Side-chain replacements in a minibinder against HypA

The target is the bacterial hydrogenase maturation factor HypA.

Target sequence: MFLYNEIVHELGIARNVLEIIIGEADQRGGRAKSVLLRVGQISGIVPESLEFLIKCLSEGTPAEGLEVKIDIVKPVMVCKSCGEKFTVEELSFYCPKCGGGDCETIEGKDLVIETITLEGDNGS

Starting minibinder sequence: NNLETIPVRERIDLNVGKTAKDKEENLKALERVLKYLRKRIKEIKDFLENGEAEDPEEEKKKRKLYKELLPLYKRYYKIALRDYKKALAQ

The two are predicted to dock like this:
Amino acid sequence: MFLYNEIVHELGIARNVLEIIIGEADQRGGRAKSVLLRVGQISGIVPESLEFLIKCLSEGTPAEGLEVKIDIVKPVMVCKSCGEKFTVEELSFYCPKCGGGDCETIEGKDLVIETITLEGDNGS
Amino acid sequence: NNLETIPVRERIDLNVGKTAKDKEENLKALERVLKYLRKRIKEIKDFLENGEAEDPEEEKKKRKLYKELLPLYKRYYKIALRDYKKALAQ
């Protein structure tokens, strides 16, 4: 479900992602057919919104018809109290070893373009 | 076809879209989103009212999908329109 004010935020992100995708396609004189995105679970991005916006904005570009594949990245944290490194499950942000709540996030806050699949103009 | 998958591994700055230029580009992008949604909503409505496919099983699958998509795309349109009006007021 969309949050009421998130489209504008994700719109800027979608524009940036698509610009990179189109740039790669243009360098090769071809079209972009798919992209694999890694979306951090606690990035603040609604993945379905991002996918929709990228597909929508791709119309009329070398990325028209783009397939957007999304991997959700679970948070990985380090407990500052005991040093335990753990993956957050079920949005529980407490250290599984000592129960402490003073944990630092080391993964799961980012958006990354992992791969782009391109189709060249010299199809045979 | 000659498909090539390239690694990019580029981290996107989640704070993009904050400059005056970005605000203008976001407004233009919202116009494109609204245009896309009006087009798709019309296509979906037209199919649900009068559409047919050669294959009855294909028609049944498409009708089910479009019945699910229509309320979703209408909700997206309301949100995009609100955000567009909000951006114009700045």
């Amino acid at each position: 479900m969309f949050l009421y004010n998130e489209i504008v935020h994700e719109l800027g992100i979608a524009r940036n992602v698509l610009e990179i995708i189109i740039g790669e396609a243009d360098q090769r004189g071809g079209r972009a057919k798919s992209v694999l995105l890694r979306v951090g679970q606690i990035s603040g991005i609604v993945p379905e919104s991002l996918e929709f916006l990228i597909k929508c904005l791709s119309e009329g570009t070398p990325a028209e018809g783009l397939e957007v594949k999304i991997d959700i990245v679970k948070p990985v944290m380090v407990c500052k109290s005991c040093g335990e490194k753990f993956t957050v499950e079920e949005l529980s942000f407490y250290c599984p070893k000592c129960g402490g709540g003073d944990c630092e996030t080391i993964e799961g806050k980012d958006l990354v373009i992992e791969t782009i699949t391109l189709e060249g103009d010299n199809g045979s | 076809n000659n498909l090539e998958t390239i690694p990019v591994r580029e981290r996107i700055d989640l704070n993009v879209g904050k400059t005056a230029k970005d605000k203008e580009e976001n407004l233009k992008a919202l116009e494109r989103v609204l245009k896309y949604l009006r087009k798709r909503i019309k296509e979906i409505k037209d199919f649900l009212e009068n559409g047919e496919a050669e294959d009855p099983e294909e028609e049944k699958k498409k009708r089910k999908l479009y019945k699910e998509l229509l309320p979703l795309y209408k909700r997206y349109y309301k949100i995009a329109l609100r955000d567009y009006k909000k951006a114009l007021a700045q």

All structures and effects on binding described here were computed rather than measured, and these predictions may be mistaken.

The first candidate carried Ile12Arg + Val33Ala and was predicted to bind far worse than its parent, the starting minibinder. In the parent, binder loop residue Ile12 lay against target Val17, Leu111 and Ile113, while Val33 in the first helix met target Cys56. The candidate could not be placed reliably on the target, so its contacts were unknown. Putting a charge among hydrophobic side chains probably cost much, although the smaller alanine may have contributed.

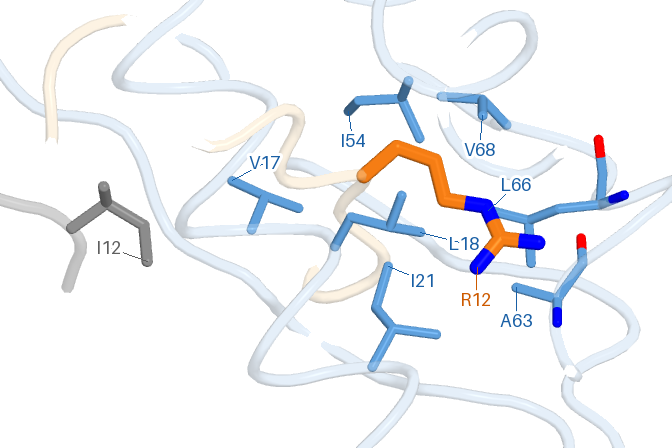
Ile12Arg laid onto the parent's pose near target Val17, Leu18, Ile21 and Ile54, with the old side chain gray, the new one orange and target residues blue. These views use one predicted model apiece and draw its polar contacts as dashes; the description keeps to bonds found in a majority of the models.

With Arg32Glu + Val33Ile + Ile79Pro, the modelled interaction became much weaker. Binder Arg32 had rested against target Leu57 and hydrogen-bonded to its backbone, whereas glutamate made no lasting contact. Ile33 shifted from target Cys56 to Leu11 and Leu57, and Pro79 touched target Tyr4 instead of Phe2. Glutamate cannot donate arginine's hydrogen bond, and proline tends to disrupt a helix such as the binder's second, so either could explain the decline.

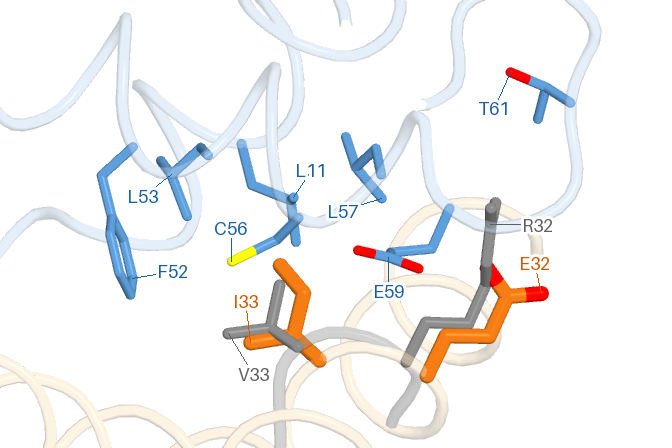
Val33Ile and Arg32Glu near target Leu11, Cys56, Leu57 and Glu59.

Val8Ile + Ala29Val gave a poorer predicted binder. Between the binder's strands, Ile8 kept valine's contacts and reached target Glu24, which binder Ile6 no longer touched. In the first helix, Val29 retained target Leu11 but exchanged Arg15 for Leu57. The contacts offered no clear cause, though a branched valine may fit this helical site less comfortably than alanine.

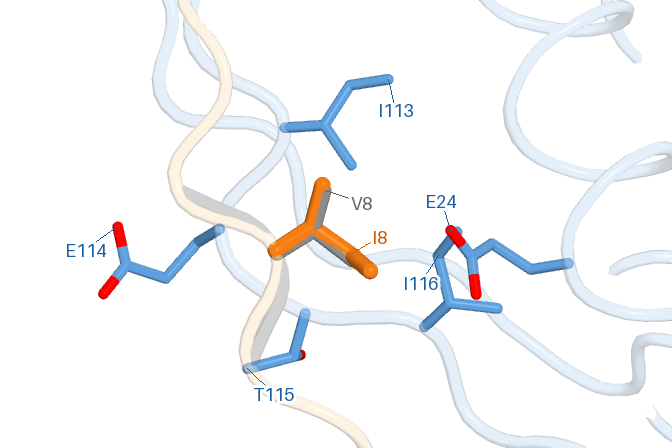
Val8Ile beside target Glu24 and the stretch from Ile113 to Ile116.

Ile6Lys + Lys86Arg left predicted binding about the same. In the binder's first strand, Ile6 had nestled against target Glu24, Arg28 and Ile116. Lysine gave up the Arg28 and Ile116 packing, formed a salt bridge with Glu24 and kept the backbone hydrogen bond to Ile116. The charge pair may have offset the lost packing. Arg86, near the binder's end, only grazed target Glu6.

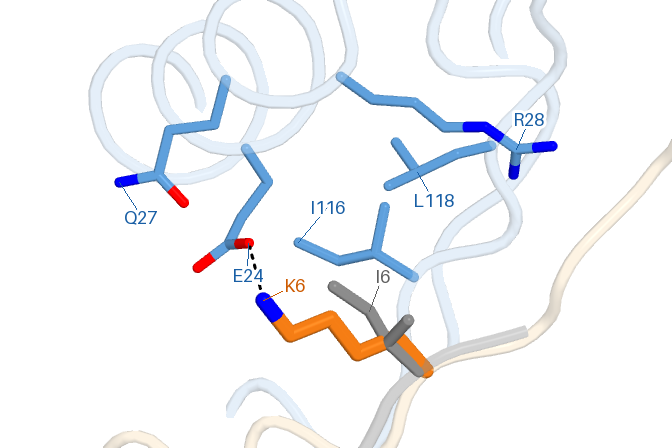
Ile6Lys near target Glu24, Arg28 and Ile116.

The pair Asp22Glu + Asn26Asp was expected to hurt. Both positions in the first helix faced target Arg15. Residue 22 remained at the fringe of contact, while residue 26 turned a hydrogen bond into a salt bridge. That apparent gain did not explain the outcome, but exposed charge pairs often yield little because both partners must shed water.

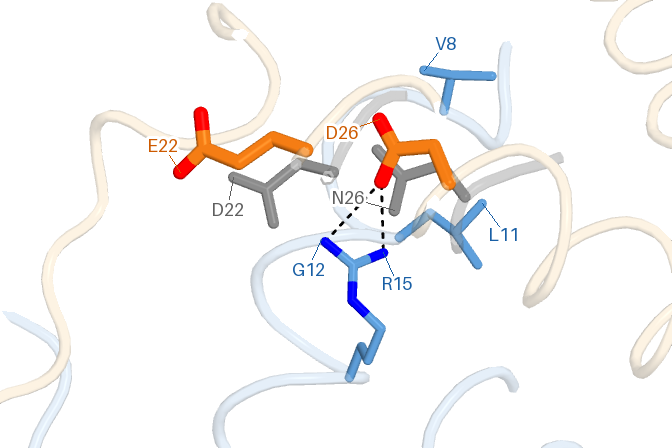
Asn26Asp and Asp22Glu near target Leu11 and Arg15.

The modelled interface deteriorated with Val33Leu + Lys86Ser. Leucine kept valine's contact with target Cys56 and added Leu53, while neither lysine nor serine at position 86 held the target steadily. Contacts along the binder's second helix also shifted, with Ile79 leaving target Phe2 and Tyr76 hydrogen-bonding to target Ser49. The larger leucine may have nudged the helices, but the cause was uncertain.

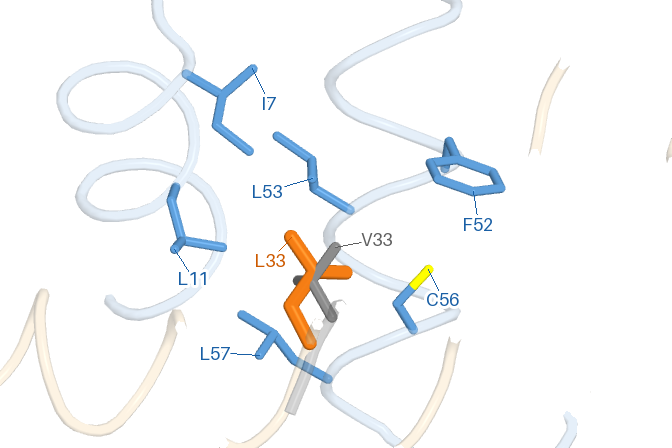
Val33Leu among target Leu11, Phe52, Leu53, Cys56 and Leu57.

Glu10Ala + Arg82Ala + Asp83Asn made little difference to predicted binding. In the second strand, Ala10 lost glutamate's contact with target Ile20 but preserved the backbone bond to Ile113, suggesting that the backbone mattered more here. In the second helix, Ala82 dropped a marginal contact with target Asn5. Asn83 moved from target Val8 to Ile7 and hydrogen-bonded to the backbone of Asn5 and Ile7, possibly compensating.

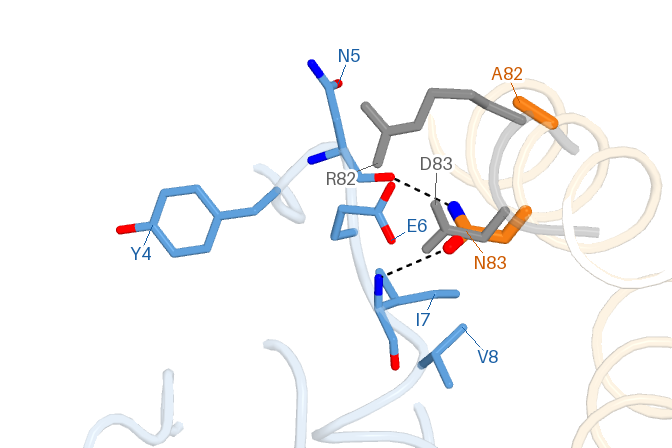
Asp83Asn and Arg82Ala beside target Asn5, Ile7 and Val8.

Next came Tyr76Glu + Arg82His, which was predicted to bind worse. Binder Tyr76 had lain against target Phe2 and Phe52. Glutamate touched target Met1 and Phe2 but missed Phe52, and neighbouring binder Tyr73 lost Phe52 too. His82 gave up only a glancing contact with target Asn5, so placing a carboxylate in an aromatic cluster was the likelier problem.

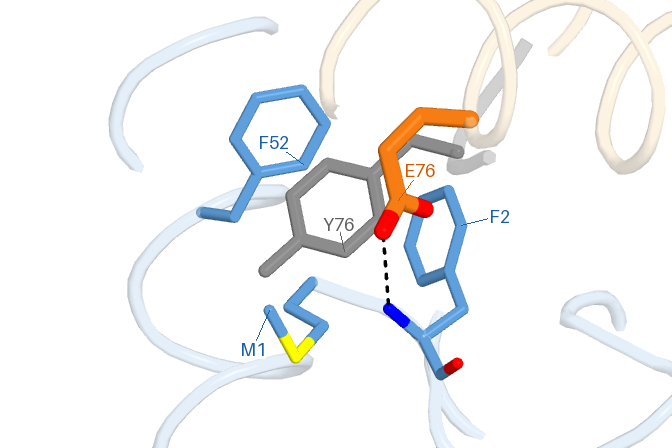
Tyr76Glu near target Met1, Phe2 and Phe52.

Glu25Ser + Tyr36Phe weakened the modelled interaction. Both replacements lay in the first helix. Glutamate had leaned on target Arg15, which the short serine scarcely reached. Phe36 kept tyrosine's contacts with target Phe52, Cys56 and Glu59. Reduced coverage of Arg15 was a plausible cause, though a role for the missing tyrosine hydroxyl could not be excluded.

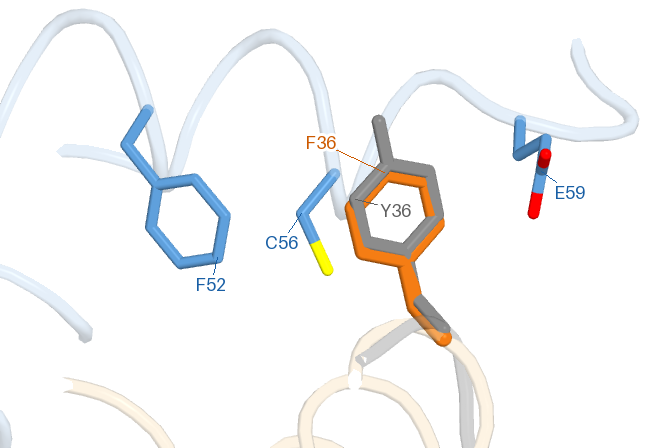
Tyr36Phe against target Phe52, Cys56 and Glu59.

For Glu4Gln + Arg9Tyr + Glu10Leu, predicted binding was essentially unchanged. All three strand positions kept their backbone hydrogen bonds, to target Leu118, Ile113 and Glu114. Tyr9 rested against Glu114 where arginine had formed a salt bridge, and Leu10 took over the contact with target Ile20. Strand pairing relies on backbone atoms, which probably explained the tolerance of such different side chains.

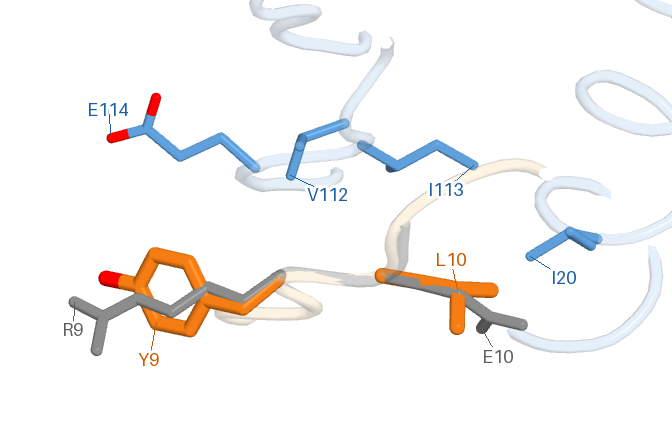
Arg9Tyr and Glu10Leu beside target Ile20, Ile113 and Glu114.

Arg32Phe + Tyr36Lys + Asp83Met produced a much poorer predicted binder. Phe32 lost arginine's hold on target Leu57 and only brushed Cys56 and Glu59. Lys36 formed a salt bridge with Glu59 but abandoned target Phe52 and Cys56. Met83 added target Ile7 to its contact with Val8. The new contacts apparently could not make up for loosening the first helix at two neighbouring turns.

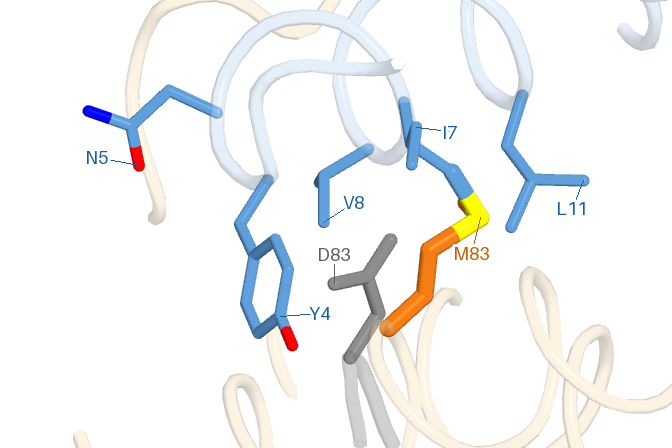
Asp83Met near target Ile7, Val8 and Leu11.

Glu4Gln + Ile6Phe was expected neither to help nor to hurt. Both residues preserved their backbone bonds, to target Leu118 and Ile116 respectively. The phenylalanine ring stayed against target Arg28 and reached Leu118, giving up side-chain contact with Glu24 and Ile116. Like the earlier lysine, it suggested that position 6 could accommodate varied chemistry while the strands stayed paired.

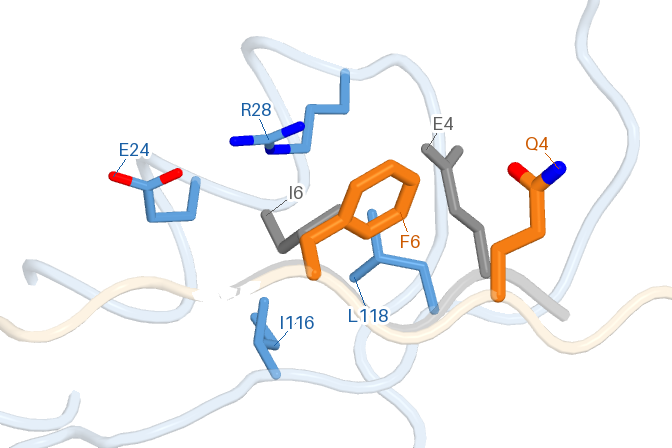
Ile6Phe and Glu4Gln near target Glu24, Arg28, Ile116 and Leu118.

Glu10Thr + Leu30Met + Ile79Phe was predicted to bind worse. Thr10 lost target Ile20, but so had alanine in a candidate that held level. Met30 kept target Leu11 while trading Ile7 for Val8, and Phe79 moved from target Phe2 to Tyr4. Altered packing of the binder's helices against the start of the target chain was therefore the more likely cause, though no replacement was isolated.

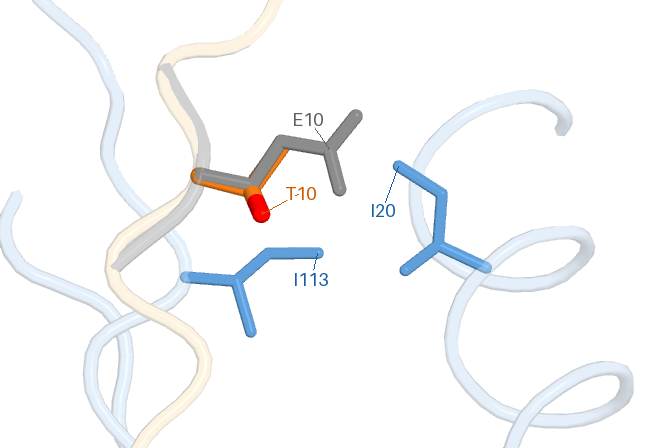
Glu10Thr beside target Ile20 and Ile113.

With Leu14Met + Glu25Leu + Glu68Tyr, the modelled interface improved, and this candidate became the parent. In the loop after the second strand, flexible Met14 kept target Ile13 and Ile45 and reached Ser43 and Asp110 in place of Leu111. Leu25 lay against target Arg15 as glutamate had, suggesting that a hydrocarbon side chain could also suit that long residue. Position 68 in the second helix had no stable contact before or after. The credit could not be divided among the three.

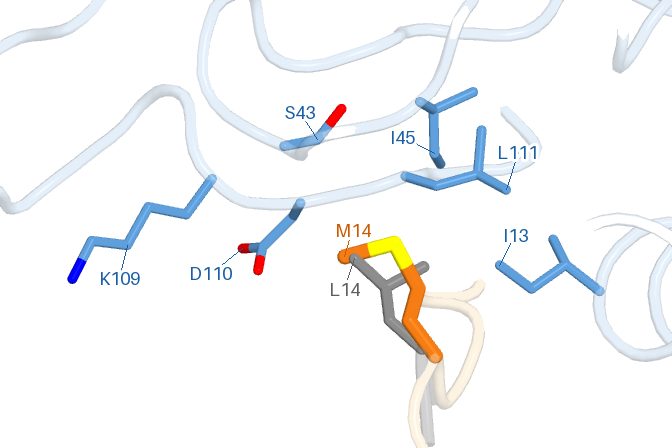
Leu14Met among target Ile13, Ser43, Ile45, Asp110 and Leu111.

Leu3Gly + Leu37Gly, added to that parent, strengthened the modelled interaction, and both replacements were carried forward. Leu3 had touched target Lys33, Thr117 and Glu119, whereas glycine made a backbone hydrogen bond to Leu118. In the first helix, Gly37 kept only faint contact with target Phe52 and Cys56, and binder Tyr36 left Phe52, but binder Val33 gained target Leu53 and Leu57. Removing bulk may have let the strand or helix settle more favorably, despite glycine's usual cost to helix stability.

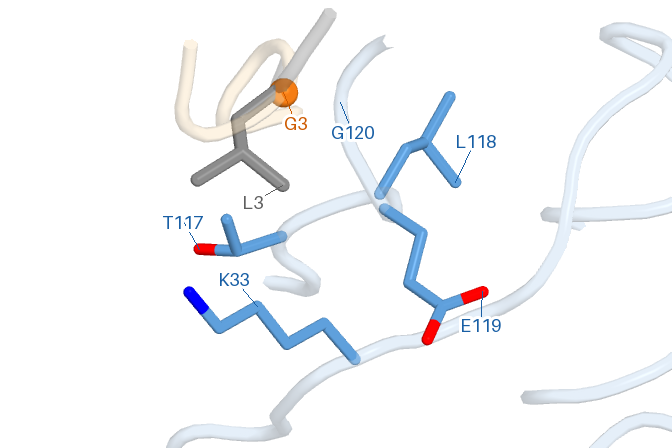
Leu3Gly near target Lys33, Thr117, Leu118 and Glu119.

Against this new parent, Asp22Glu + Ala87Glu was expected to hurt. Binder Asp22 by now formed a salt bridge with target Arg15, and glutamate kept it. Position 87, at the end of the second helix, stayed off the target. The distant bond between binder Gly3 and target Leu118 disappeared, but the contacts at the replaced sites did not account for the decline.

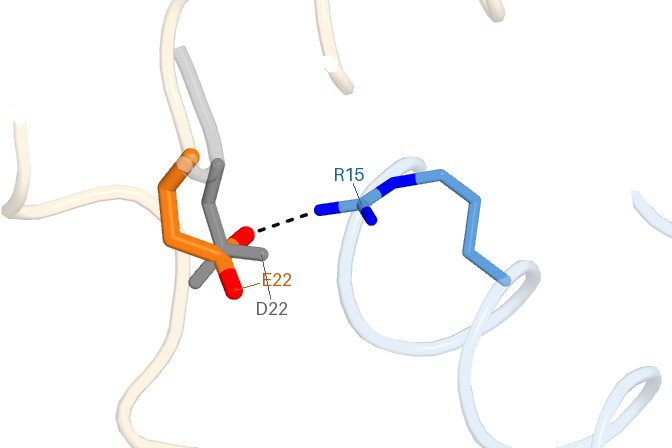
Asp22Glu beside target Arg15.

Leu30Phe + Tyr36Asn + Lys78Pro made the modelled interface deteriorate sharply. Phe30 added target Ile7 and Val8 to leucine's contact with Leu11. Asn36 stayed near target Glu59 but replaced the ring's packing against Cys56 with a hydrogen bond to its backbone. Position 78 touched nothing steadily, yet proline there could have distorted the second helix, and binder Tyr68 lost a hydrogen bond to target Glu48 that it made in this parent. Crowding, loss of the ring and helix distortion were all possible causes.

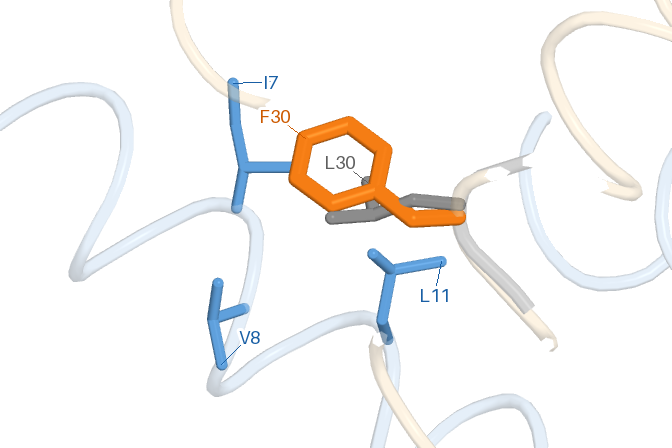
Leu30Phe against target Ile7, Val8 and Leu11.

The best design overall carried Leu3Gly + Leu14Met + Glu25Leu + Leu37Gly + Glu68Tyr. It was predicted to bind far better than the starting minibinder, and its interface was modelled with confidence.

Final minibinder sequence: NNGETIPVRERIDMNVGKTAKDKELNLKALERVLKYGRKRIKEIKDFLENGEAEDPEEEKKKRKLYKYLLPLYKRYYKIALRDYKKALAQ

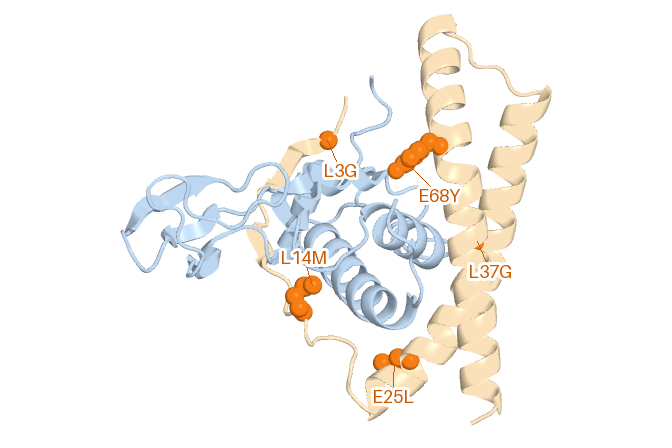
The final complex, with the target pale blue, the binder pale orange and side chains that differ from the start shown as orange spheres.

The predictions favored a binder that paired its backbone with the target strand from Leu111 to Leu118 and laid two helices against the neighbouring surface. Along the paired segment, binder positions 4, 6, 9 and 10 tolerated varied side chains, and glycine suited position 3. Hydrophobic residues were favored in the following loop, with Ile12 against target Val17, Leu111 and Ile113, and Met14 against target Ile13 and Ile45.

In the binder's first helix, the predictions favored Asp22, Leu25 and Asn26 around target Arg15, and modest nonpolar side chains at 29, 30 and 33 facing target Leu11, Leu53 and Leu57. They also favored Arg32 bonding to the target backbone, Tyr36 covering target Cys56 and Glu59, and room at position 37. In the second helix, Tyr73 and Tyr76 supplied aromatic contact with target Phe52, while Tyr68 met target Glu48.

Because replacements came in groups, the warnings remained inferences. The predictions argued against charges at positions 12 and 76, prolines in the second helix, giving up Arg32 or Tyr36, and extra bulk at 29, 30 or 33. Candidates that gained a salt bridge at the replaced site were not predicted to bind better, so preserving strand pairing and a comfortable hydrophobic fit appeared to matter more.